# Reading a minibinder's interface with the toxin RelE

A phenylalanine on a helix anchors the binding site of our target, the addiction module toxin RelE from Betaproteobacteria. Around it lie aliphatic side chains, several acidic residues and an exposed strand edge.

Target sequence: MSTVFLSPAAFQDLVRLELFLYESKDPLAGELLDFILDALQVLTHQPGMGRPVEGGLRELIISRRRSFFLARYAWDDVLDRVMVARIRHQREAGYHDDEV

Starting minibinder, 80 residues: NFFESLFEEESKKDEGLSPLEKAEKRVFRSKIRISAVKKLYARMGKGIRVVYPENMEDGYELLARLERDLEIVKKIDAAQ

Structure prediction before any mutation:
Amino acid sequence: MSTVFLSPAAFQDLVRLELFLYESKDPLAGELLDFILDALQVLTHQPGMGRPVEGGLRELIISRRRSFFLARYAWDDVLDRVMVARIRHQREAGYHDDEV
Amino acid sequence: NFFESLFEEESKKDEGLSPLEKAEKRVFRSKIRISAVKKLYARMGKGIRVVYPENMEDGYELLARLERDLEIVKKIDAAQ
Repeated sequence: MSTVFLSPAAFQDLVRLELFLYESKDPLAGELLDFILDALQVLTHQPGMGRPVEGGLRELIISRRRSFFLARYAWDDVLDRVMVARIRHQREAGYHDDEV
Repeated sequence: NFFESLFEEESKKDEGLSPLEKAEKRVFRSKIRISAVKKLYARMGKGIRVVYPENMEDGYELLARLERDLEIVKKIDAAQ
């Protein structure tokens, strides 16, 4: 079993996404954090579920209805740790949309 | 602290809003941030952790300050 760590940046991503849904009156508002955190909890038992991406990282696709979110993470199978670095919505340009 | 950092980052994006709109959004966002930390803490015994634990008292203190600011802004707006 792996422990799943949320980086400060990933947690800020979650809060940003939740606030965006509230401000756009999306019906998923108020449920997003629970939904994403439940999906990330799967990585405690299946840390390799995400597809490999560049930089030695993995990306987990988290789907609900017509929307999906992407969680980018590193898996250290020696230490049994997953570090979630960033989380984004499918329509975002990338993981740096909160940088000015 | 975590709550102050998020507040400062989001406040930079509110240029162009009226003072009342800014104060209302700040209170609303602060409540959502507190809710998010509570939901995260509810899962810490289930294999999810944060790199830096948050102090919920910092979140409530910021919220109280923002609510006082909102009340002042409401009075100024109503005196128009």

The binder lays two helices against the target's helices and pairs a short strand with target Val4 and Leu6. Each step edits the parent, meaning the best design so far. All structures and outcomes here are computed predictions, untested by experiment.

## Step 1: p.Phe2Thr + p.Val51Leu

Binder Phe2, in the first helix, rests on target Phe11, while loop residue Val51 touches target Ser7, Pro8 and Met83. Do these edits help or harm predicted binding?

Result: Neither, really, so the parent stays. Thr2 has no steady partner, and Leu51 retains only target Met83 and its backbone hydrogen bond to target Leu6. Binder Arg33 and Glu54 now reach Phe11, which may compensate.

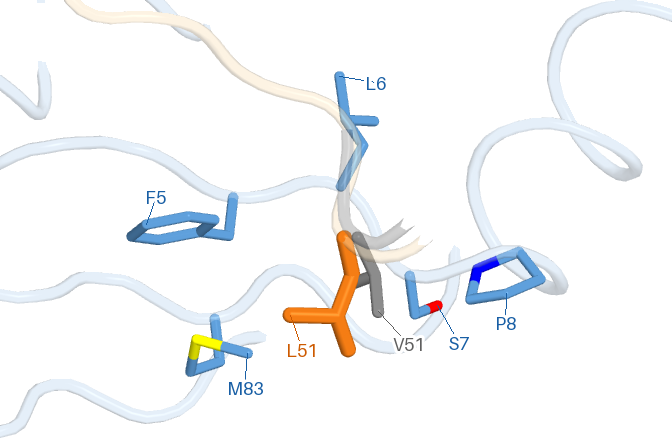
The edit p.Val51Leu near target Leu6, Pro8 and Met83, with the old side chain gray, the new one orange and target residues blue. In every panel, a dashed line is a polar contact in that particular model; a bond that most other predictions lack is treated as absent in the text.

## Step 2: p.Lys39Glu

Binder Lys39, in the second helix, forms a salt bridge with target Asp34, hydrogen-bonds to the Gly30 backbone and touches Leu33. Does reversing its charge give better predicted affinity?

Result: No, about equal, and the parent stays. Glu39 keeps only the contact with target Leu33, suggesting that the lysine's polar bonds add little here.

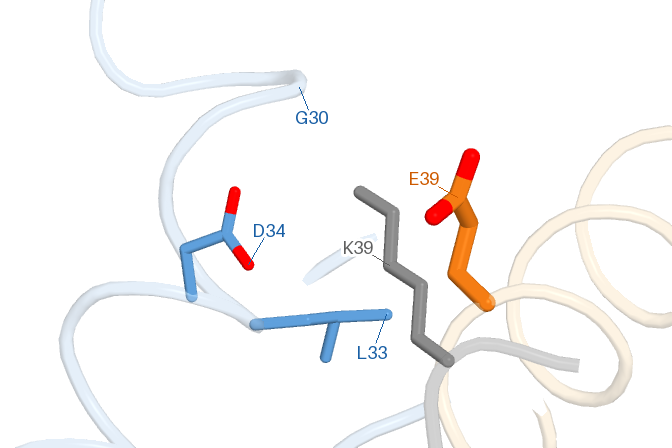
The edit p.Lys39Glu beside target Gly30, Leu33 and Asp34.

## Step 3: p.Leu6His + p.Arg49Met

Binder Leu6, in the first helix, touches target Gln12. Strand residue Arg49 lies across target Thr3 and Phe5, its backbone bonded to Val4 and Leu6. Does the pair strengthen the modelled hold?

Result: Yes, predicted binding strengthens, and this becomes the parent. Both new residues keep the old contacts. Methionine may suit the Phe5 ring better than charged arginine does, but neither edit is tested alone.

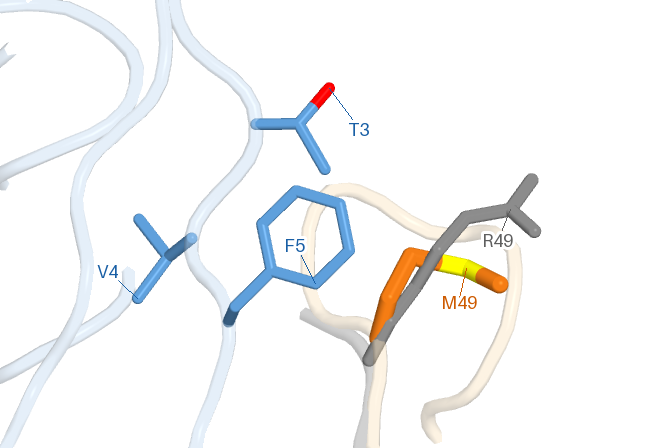
The edit p.Arg49Met against target Thr3, Val4 and Phe5.

## Step 4: p.Phe2His

In this parent, binder Phe2 covers target Phe11, Gln12 and Val15. Does histidine help or hurt?

Result: It hurts predicted binding and is dropped. His2 finds no lasting contact, probably because a smaller, more polar ring settles poorly on this largely hydrophobic patch. Threonine is tolerated in step 1, but alongside another edit and in a parent where Phe2 touches less.

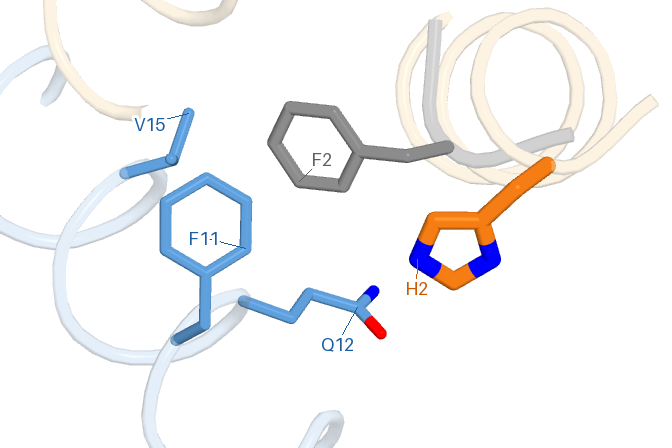
The edit p.Phe2His near target Phe11, Gln12 and Val15.

## Step 5: p.Lys46Ile

Binder Lys46, in the loop before the strand, makes a backbone hydrogen bond to target Gln41. Does isoleucine help or harm binding in the model?

Result: It harms predicted binding, so Lys46 stays. The hydrogen bond survives, and the contacts do not explain the loss. A side chain branched close to the backbone may fit this loop poorly.

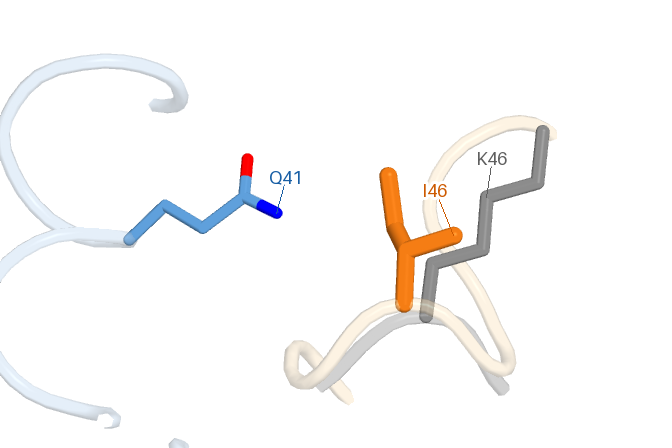
The edit p.Lys46Ile beside target Gln41.

## Step 6: p.Lys39His + p.Lys46His

Binder Lys39 engages target Gly30, Leu33 and Asp34, and the Lys46 backbone bonds to target Gln41. Do two histidines give better predicted affinity?

Result: No, poorer, and both are dropped. His39 touches only Leu33, while His46 keeps its backbone bond. Since position 39 tolerates glutamate and position 46 suffers with isoleucine, losing Lys46 is a plausible cause, though the pair cannot prove it.

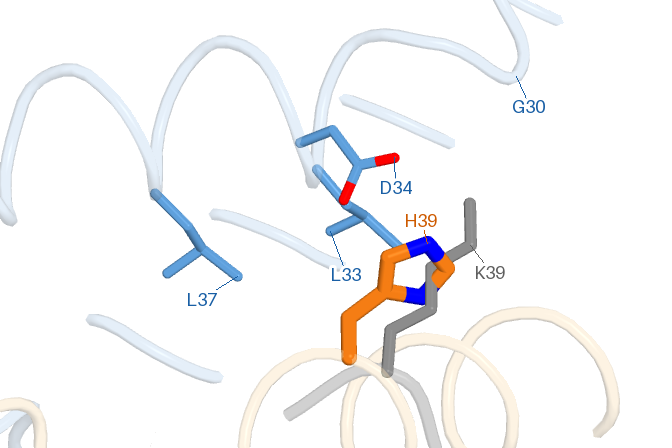
The edit p.Lys39His among target Gly30, Leu33, Asp34 and Leu37.

## Step 7: p.Leu40Ile

Binder Leu40, in the second helix, sits against target Leu6, Phe11 and Leu37. Does its isomer strengthen the modelled hold?

Result: Yes, predicted binding strengthens greatly, giving a new parent. Ile40 meets target Phe11, Leu14 and Leu33. Nearby, binder Ala36 trades Phe11 for target Val15 and Glu18, and binder Lys39 gains a salt bridge to Glu18. Hydrophobicity hardly changes, so shape is the likely reason: moving the branch seems to seat the helix better.

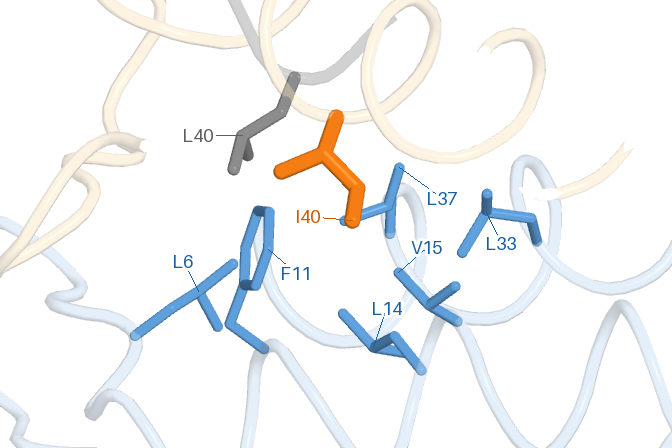
The edit p.Leu40Ile among target Leu6, Phe11, Leu14, Leu33 and Leu37.

## Step 8: p.Phe28Leu + p.Lys39Ile

In the binder's second helix, Phe28 leans on target Tyr22, and Lys39 now bridges target Glu18 and Asp34. Do two aliphatic replacements help or hurt?

Result: They hurt predicted binding badly and are dropped. Leu28 touches target Leu19 and Tyr22, and Ile39 touches target Leu33 and Asp34 without salt bridges. The binder shifts, and its Phe2 loses contact. The missing ring, the missing charge or both may be responsible.

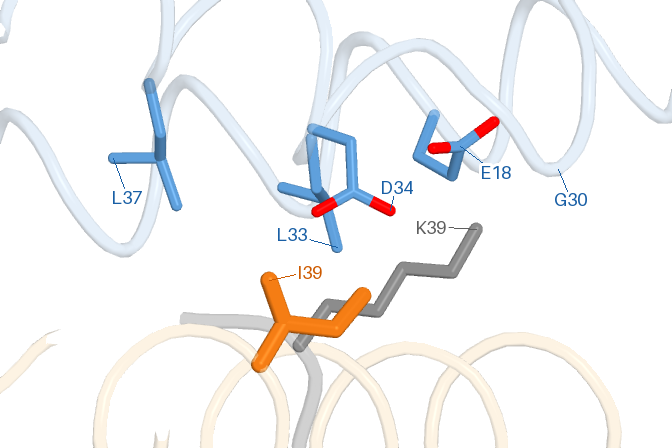
The edit p.Lys39Ile near target Glu18, Leu33 and Asp34.

## Step 9: p.Phe2His + p.Arg33Met + p.Gly47Met

Binder Phe2 covers target Phe11, Gln12 and Val15; Arg33, in the second helix, also touches Val15; and loop residue Gly47 bonds to the backbone of target Val4. Does this trio help or harm?

Result: It harms predicted binding severely, and the parent stays. His2 only grazes Gln12, although Met33 adds target Leu19 and Met47 adds target Met1 and Thr44. Step 4 makes His2 a suspect, and replacing glycine may also strain the loop.

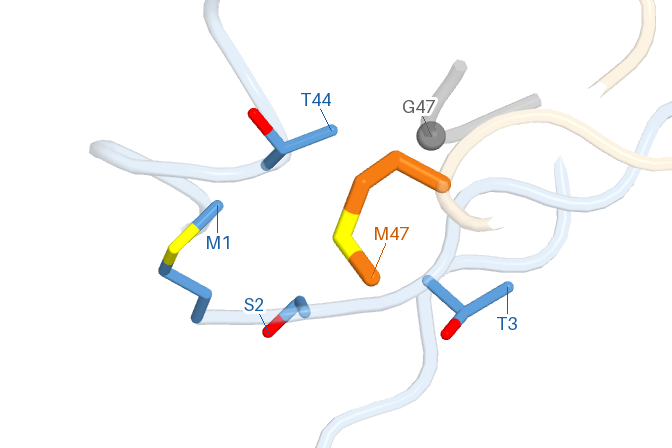
The edit p.Gly47Met near target Met1, Ser2, Thr3 and Thr44.

## Step 10: p.Met49Glu

Binder Met49 lies over target Thr3 and Phe5 in the strand pairing. Does glutamate give better predicted affinity?

Result: No, about equal, so the parent stays. Glu49 keeps the same packing and backbone bonds, which suggests that this position works largely through its main chain.

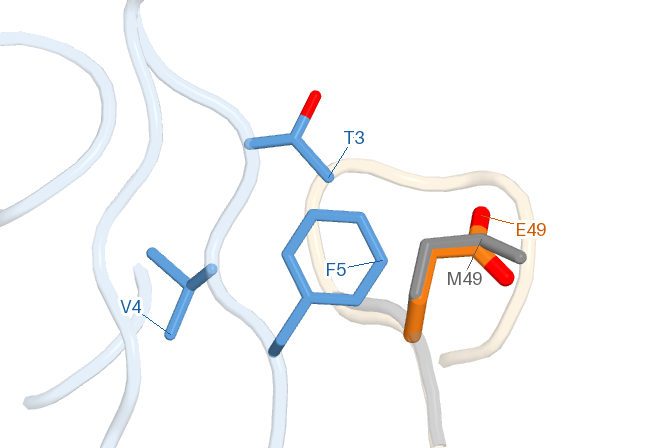
The edit p.Met49Glu against target Thr3, Val4 and Phe5.

## Step 11: p.Lys13Trp + p.Arg43Asn + p.Gly47Val

Binder Lys13, in the first helix, pairs with target Glu23. Arg43, in the second, bonds to target Asp34, Asp38 and Gln41, and Gly47 to target Val4. Do these edits strengthen the modelled hold?

Result: No, predicted binding weakens, and all are dropped. Trp13 spreads over target Leu19, Phe20 and Glu23, but Asn43 touches only target Leu37 and Val47 loses the backbone bond. The lost polar bonds probably outweigh the added packing.

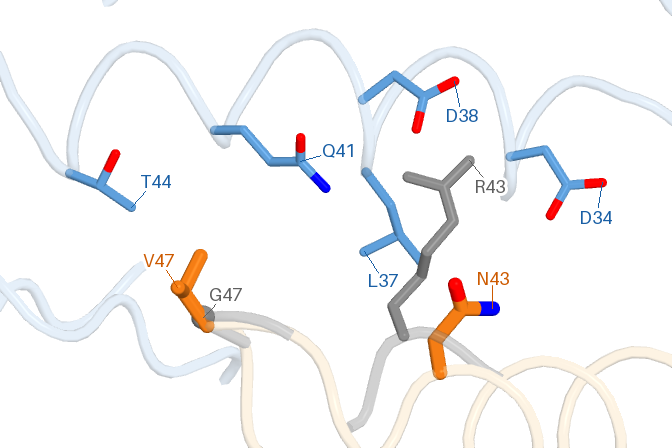
The edits p.Arg43Asn + p.Gly47Val near target Asp34, Leu37, Asp38 and Gln41.

## Step 12: p.Arg33Met + p.Met49Glu + p.Glu54Ala

Binder Arg33 touches target Val15, Met49 covers target Thr3 and Phe5, and loop residue Glu54 meets target Phe11. Does this combination help or hurt?

Result: It helps predicted binding and becomes the parent. Met33 reaches target Leu19 as well as Val15, while Glu49 and Ala54 keep the old partners. Since Glu49 alone is neutral, the gain plausibly comes from removing charge beside hydrophobic surface at position 33, 54 or both.

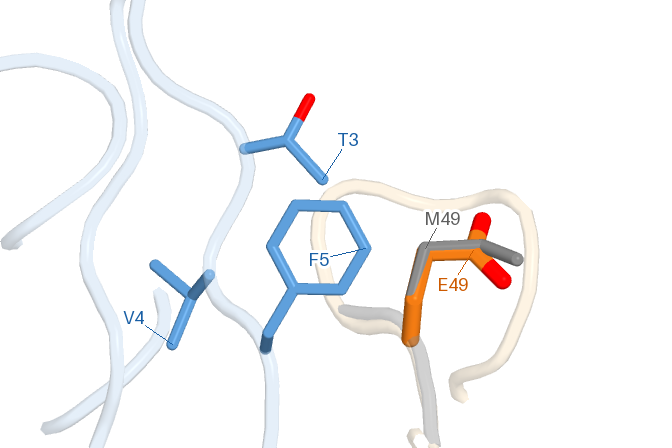
The edit p.Met49Glu beside target Thr3, Val4 and Phe5.

## Step 13: p.Tyr52Gln

Binder Tyr52, in the loop after the strand, just brushes target Pro8. Does glutamine help or harm predicted binding?

Result: Neither, really, and Tyr52 stays. Gln52 rests against Pro8, so this peripheral contact seems not to need a ring.

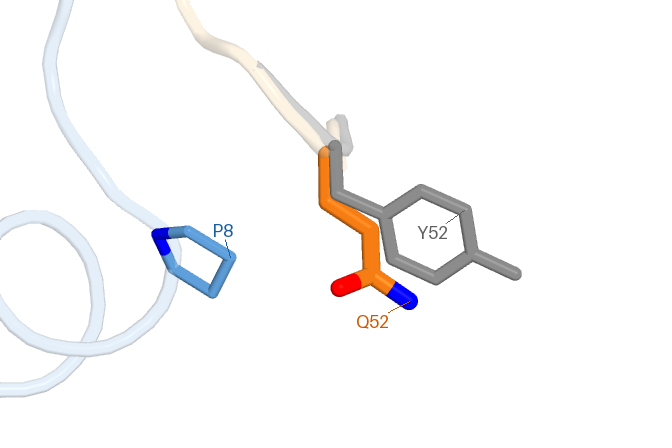
The edit p.Tyr52Gln beside target Pro8.

## Step 14: p.His6Phe

Binder His6 now lies against target Val15 and Arg16. Does phenylalanine give better predicted affinity?

Result: No, about equal, and the parent stays. Phe6 adds target Gln12 and Leu19, but binder Ala54 leaves target Phe11, and binder Arg29 loses its packing against target Glu23. The gains and losses may cancel.

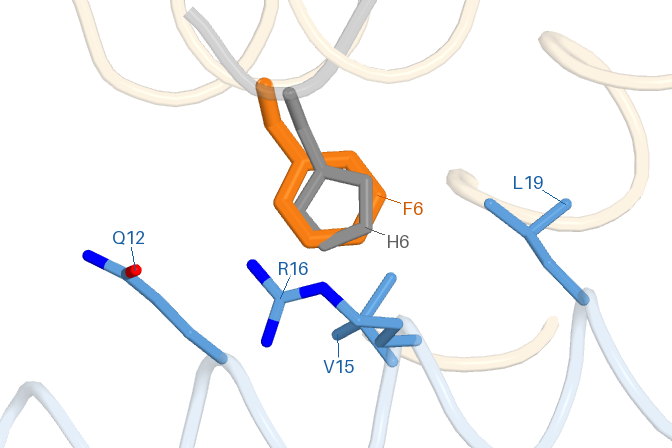
The edit p.His6Phe among target Gln12, Val15, Arg16 and Leu19.

## Step 15: p.Phe2Tyr + p.Glu49Leu

Binder Phe2 covers target Phe11, Gln12 and Val15, and Glu49 crosses target Thr3 and Phe5. Does this pair strengthen the modelled hold?

Result: No, predicted binding gets much weaker, and both are dropped. Leu49 keeps the strand contacts, but Tyr2 retains only Phe11 as the binder shifts and its first helix loses other contacts. The added hydroxyl may be hard to accommodate, though it is not tested alone.

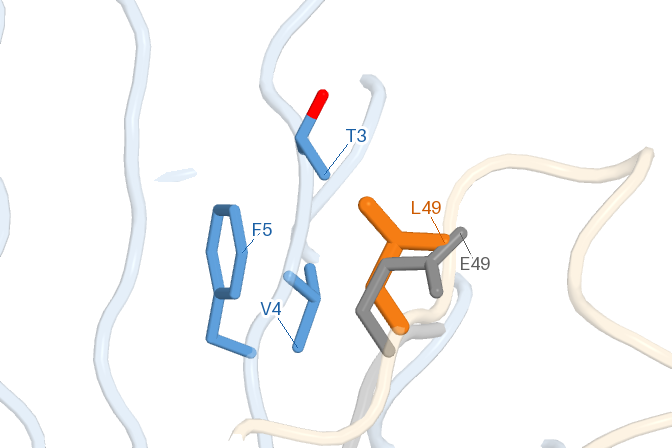
The edit p.Glu49Leu against target Thr3, Val4 and Phe5.

## Step 16: p.His6Leu

Binder His6 touches target Val15 and Arg16. Does returning to the starting leucine help or hurt?

Result: It helps predicted binding and is carried forward. Binder Leu6 settles on target Val15 and Leu19, while binder Glu9 gains a hydrogen bond to target Gln12 and a salt bridge to Arg16. Phenylalanine brings no such benefit, so fit probably matters beyond hydrophobicity.

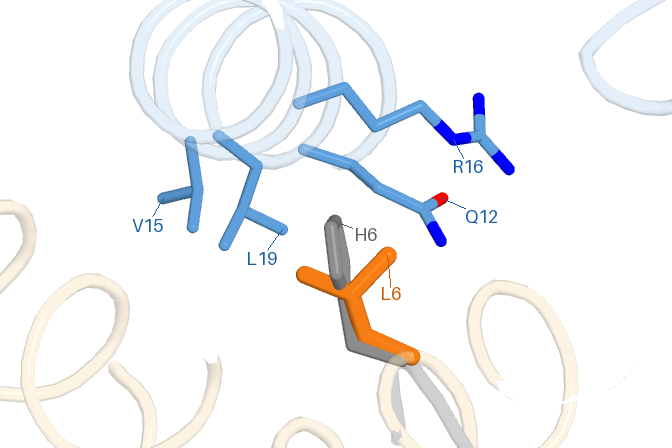
The edit p.His6Leu among target Gln12, Val15, Arg16 and Leu19.

## Step 17: p.Glu9Gln + p.Glu10Leu + p.Glu49Phe

In the binder's first helix, Glu9 bonds to target Gln12 and Arg16, and Glu10 touches target Leu19 near the like-charged Glu23. Binder Glu49 crosses target Thr3 and Phe5. Does replacing these acids help or harm?

Result: It harms predicted binding, so the parent stays. Gln9 and Leu10 only skim the target, while Phe49 keeps the strand contacts. Losing the Glu9 bonds is a plausible cause, but no edit is isolated.

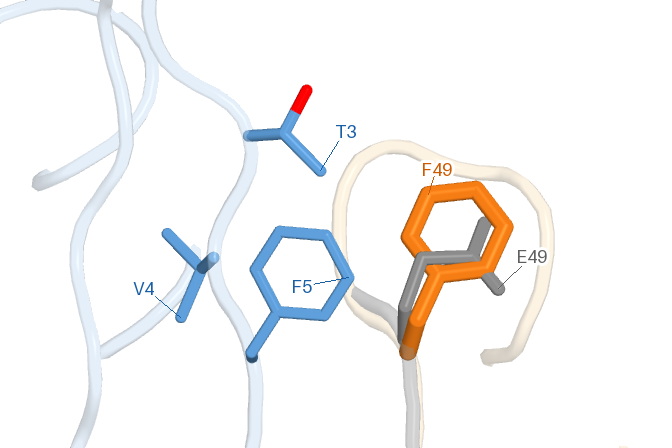
The edit p.Glu49Phe against target Thr3, Val4 and Phe5.

## What does RelE want from a binder?

The best design is that of step 16, predicted to bind far better than the start. It carries p.Arg33Met + p.Leu40Ile + p.Arg49Glu + p.Glu54Ala.

Final sequence: NFFESLFEEESKKDEGLSPLEKAEKRVFRSKIMISAVKKIYARMGKGIEVVYPANMEDGYELLARLERDLEIVKKIDAAQ

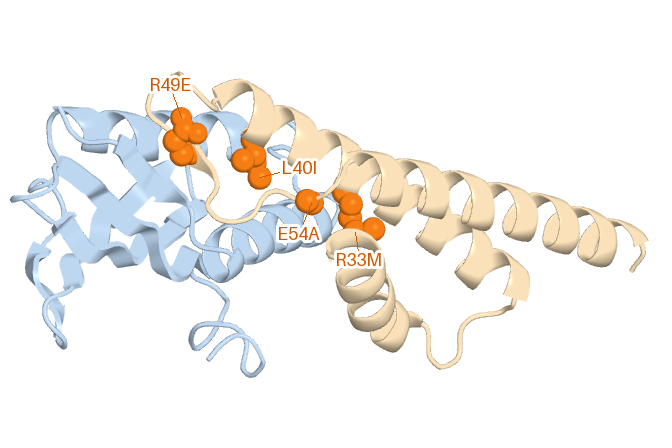
The whole final complex, target pale blue and binder pale orange, with side chains that differ from the start as orange spheres.

The predictions favor well-fitted hydrophobic side chains over target Phe11, Leu14, Val15, Leu19 and Leu33. Single edits support isoleucine at binder position 40 most strongly, along with leucine at 6 and phenylalanine at 2. Binder Met33 and Ala54 are favored as part of a combination.

Around that core, the favored design matches charges: binder Glu9 with target Arg16, binder Lys13 and Arg29 with target Glu23, and binder Lys39 and Arg43 with target Glu18, Asp34 and Asp38. No single edit establishes their individual worth, and position 39 tolerates charge reversal in the starting design. Binder positions 47, 49 and 51 pair with the target's strand through the backbone, with methionine or glutamate equally acceptable at 49.

The predictions argue against histidine at binder position 2 and isoleucine at 46. On the weaker evidence of combined edits, they also discourage tyrosine at 2 and replacing binder Glu9, Phe28, Arg43 or Gly47. Extra contacts alone are no guarantee: the models favor side chains that fit while leaving both helices and the strand seated.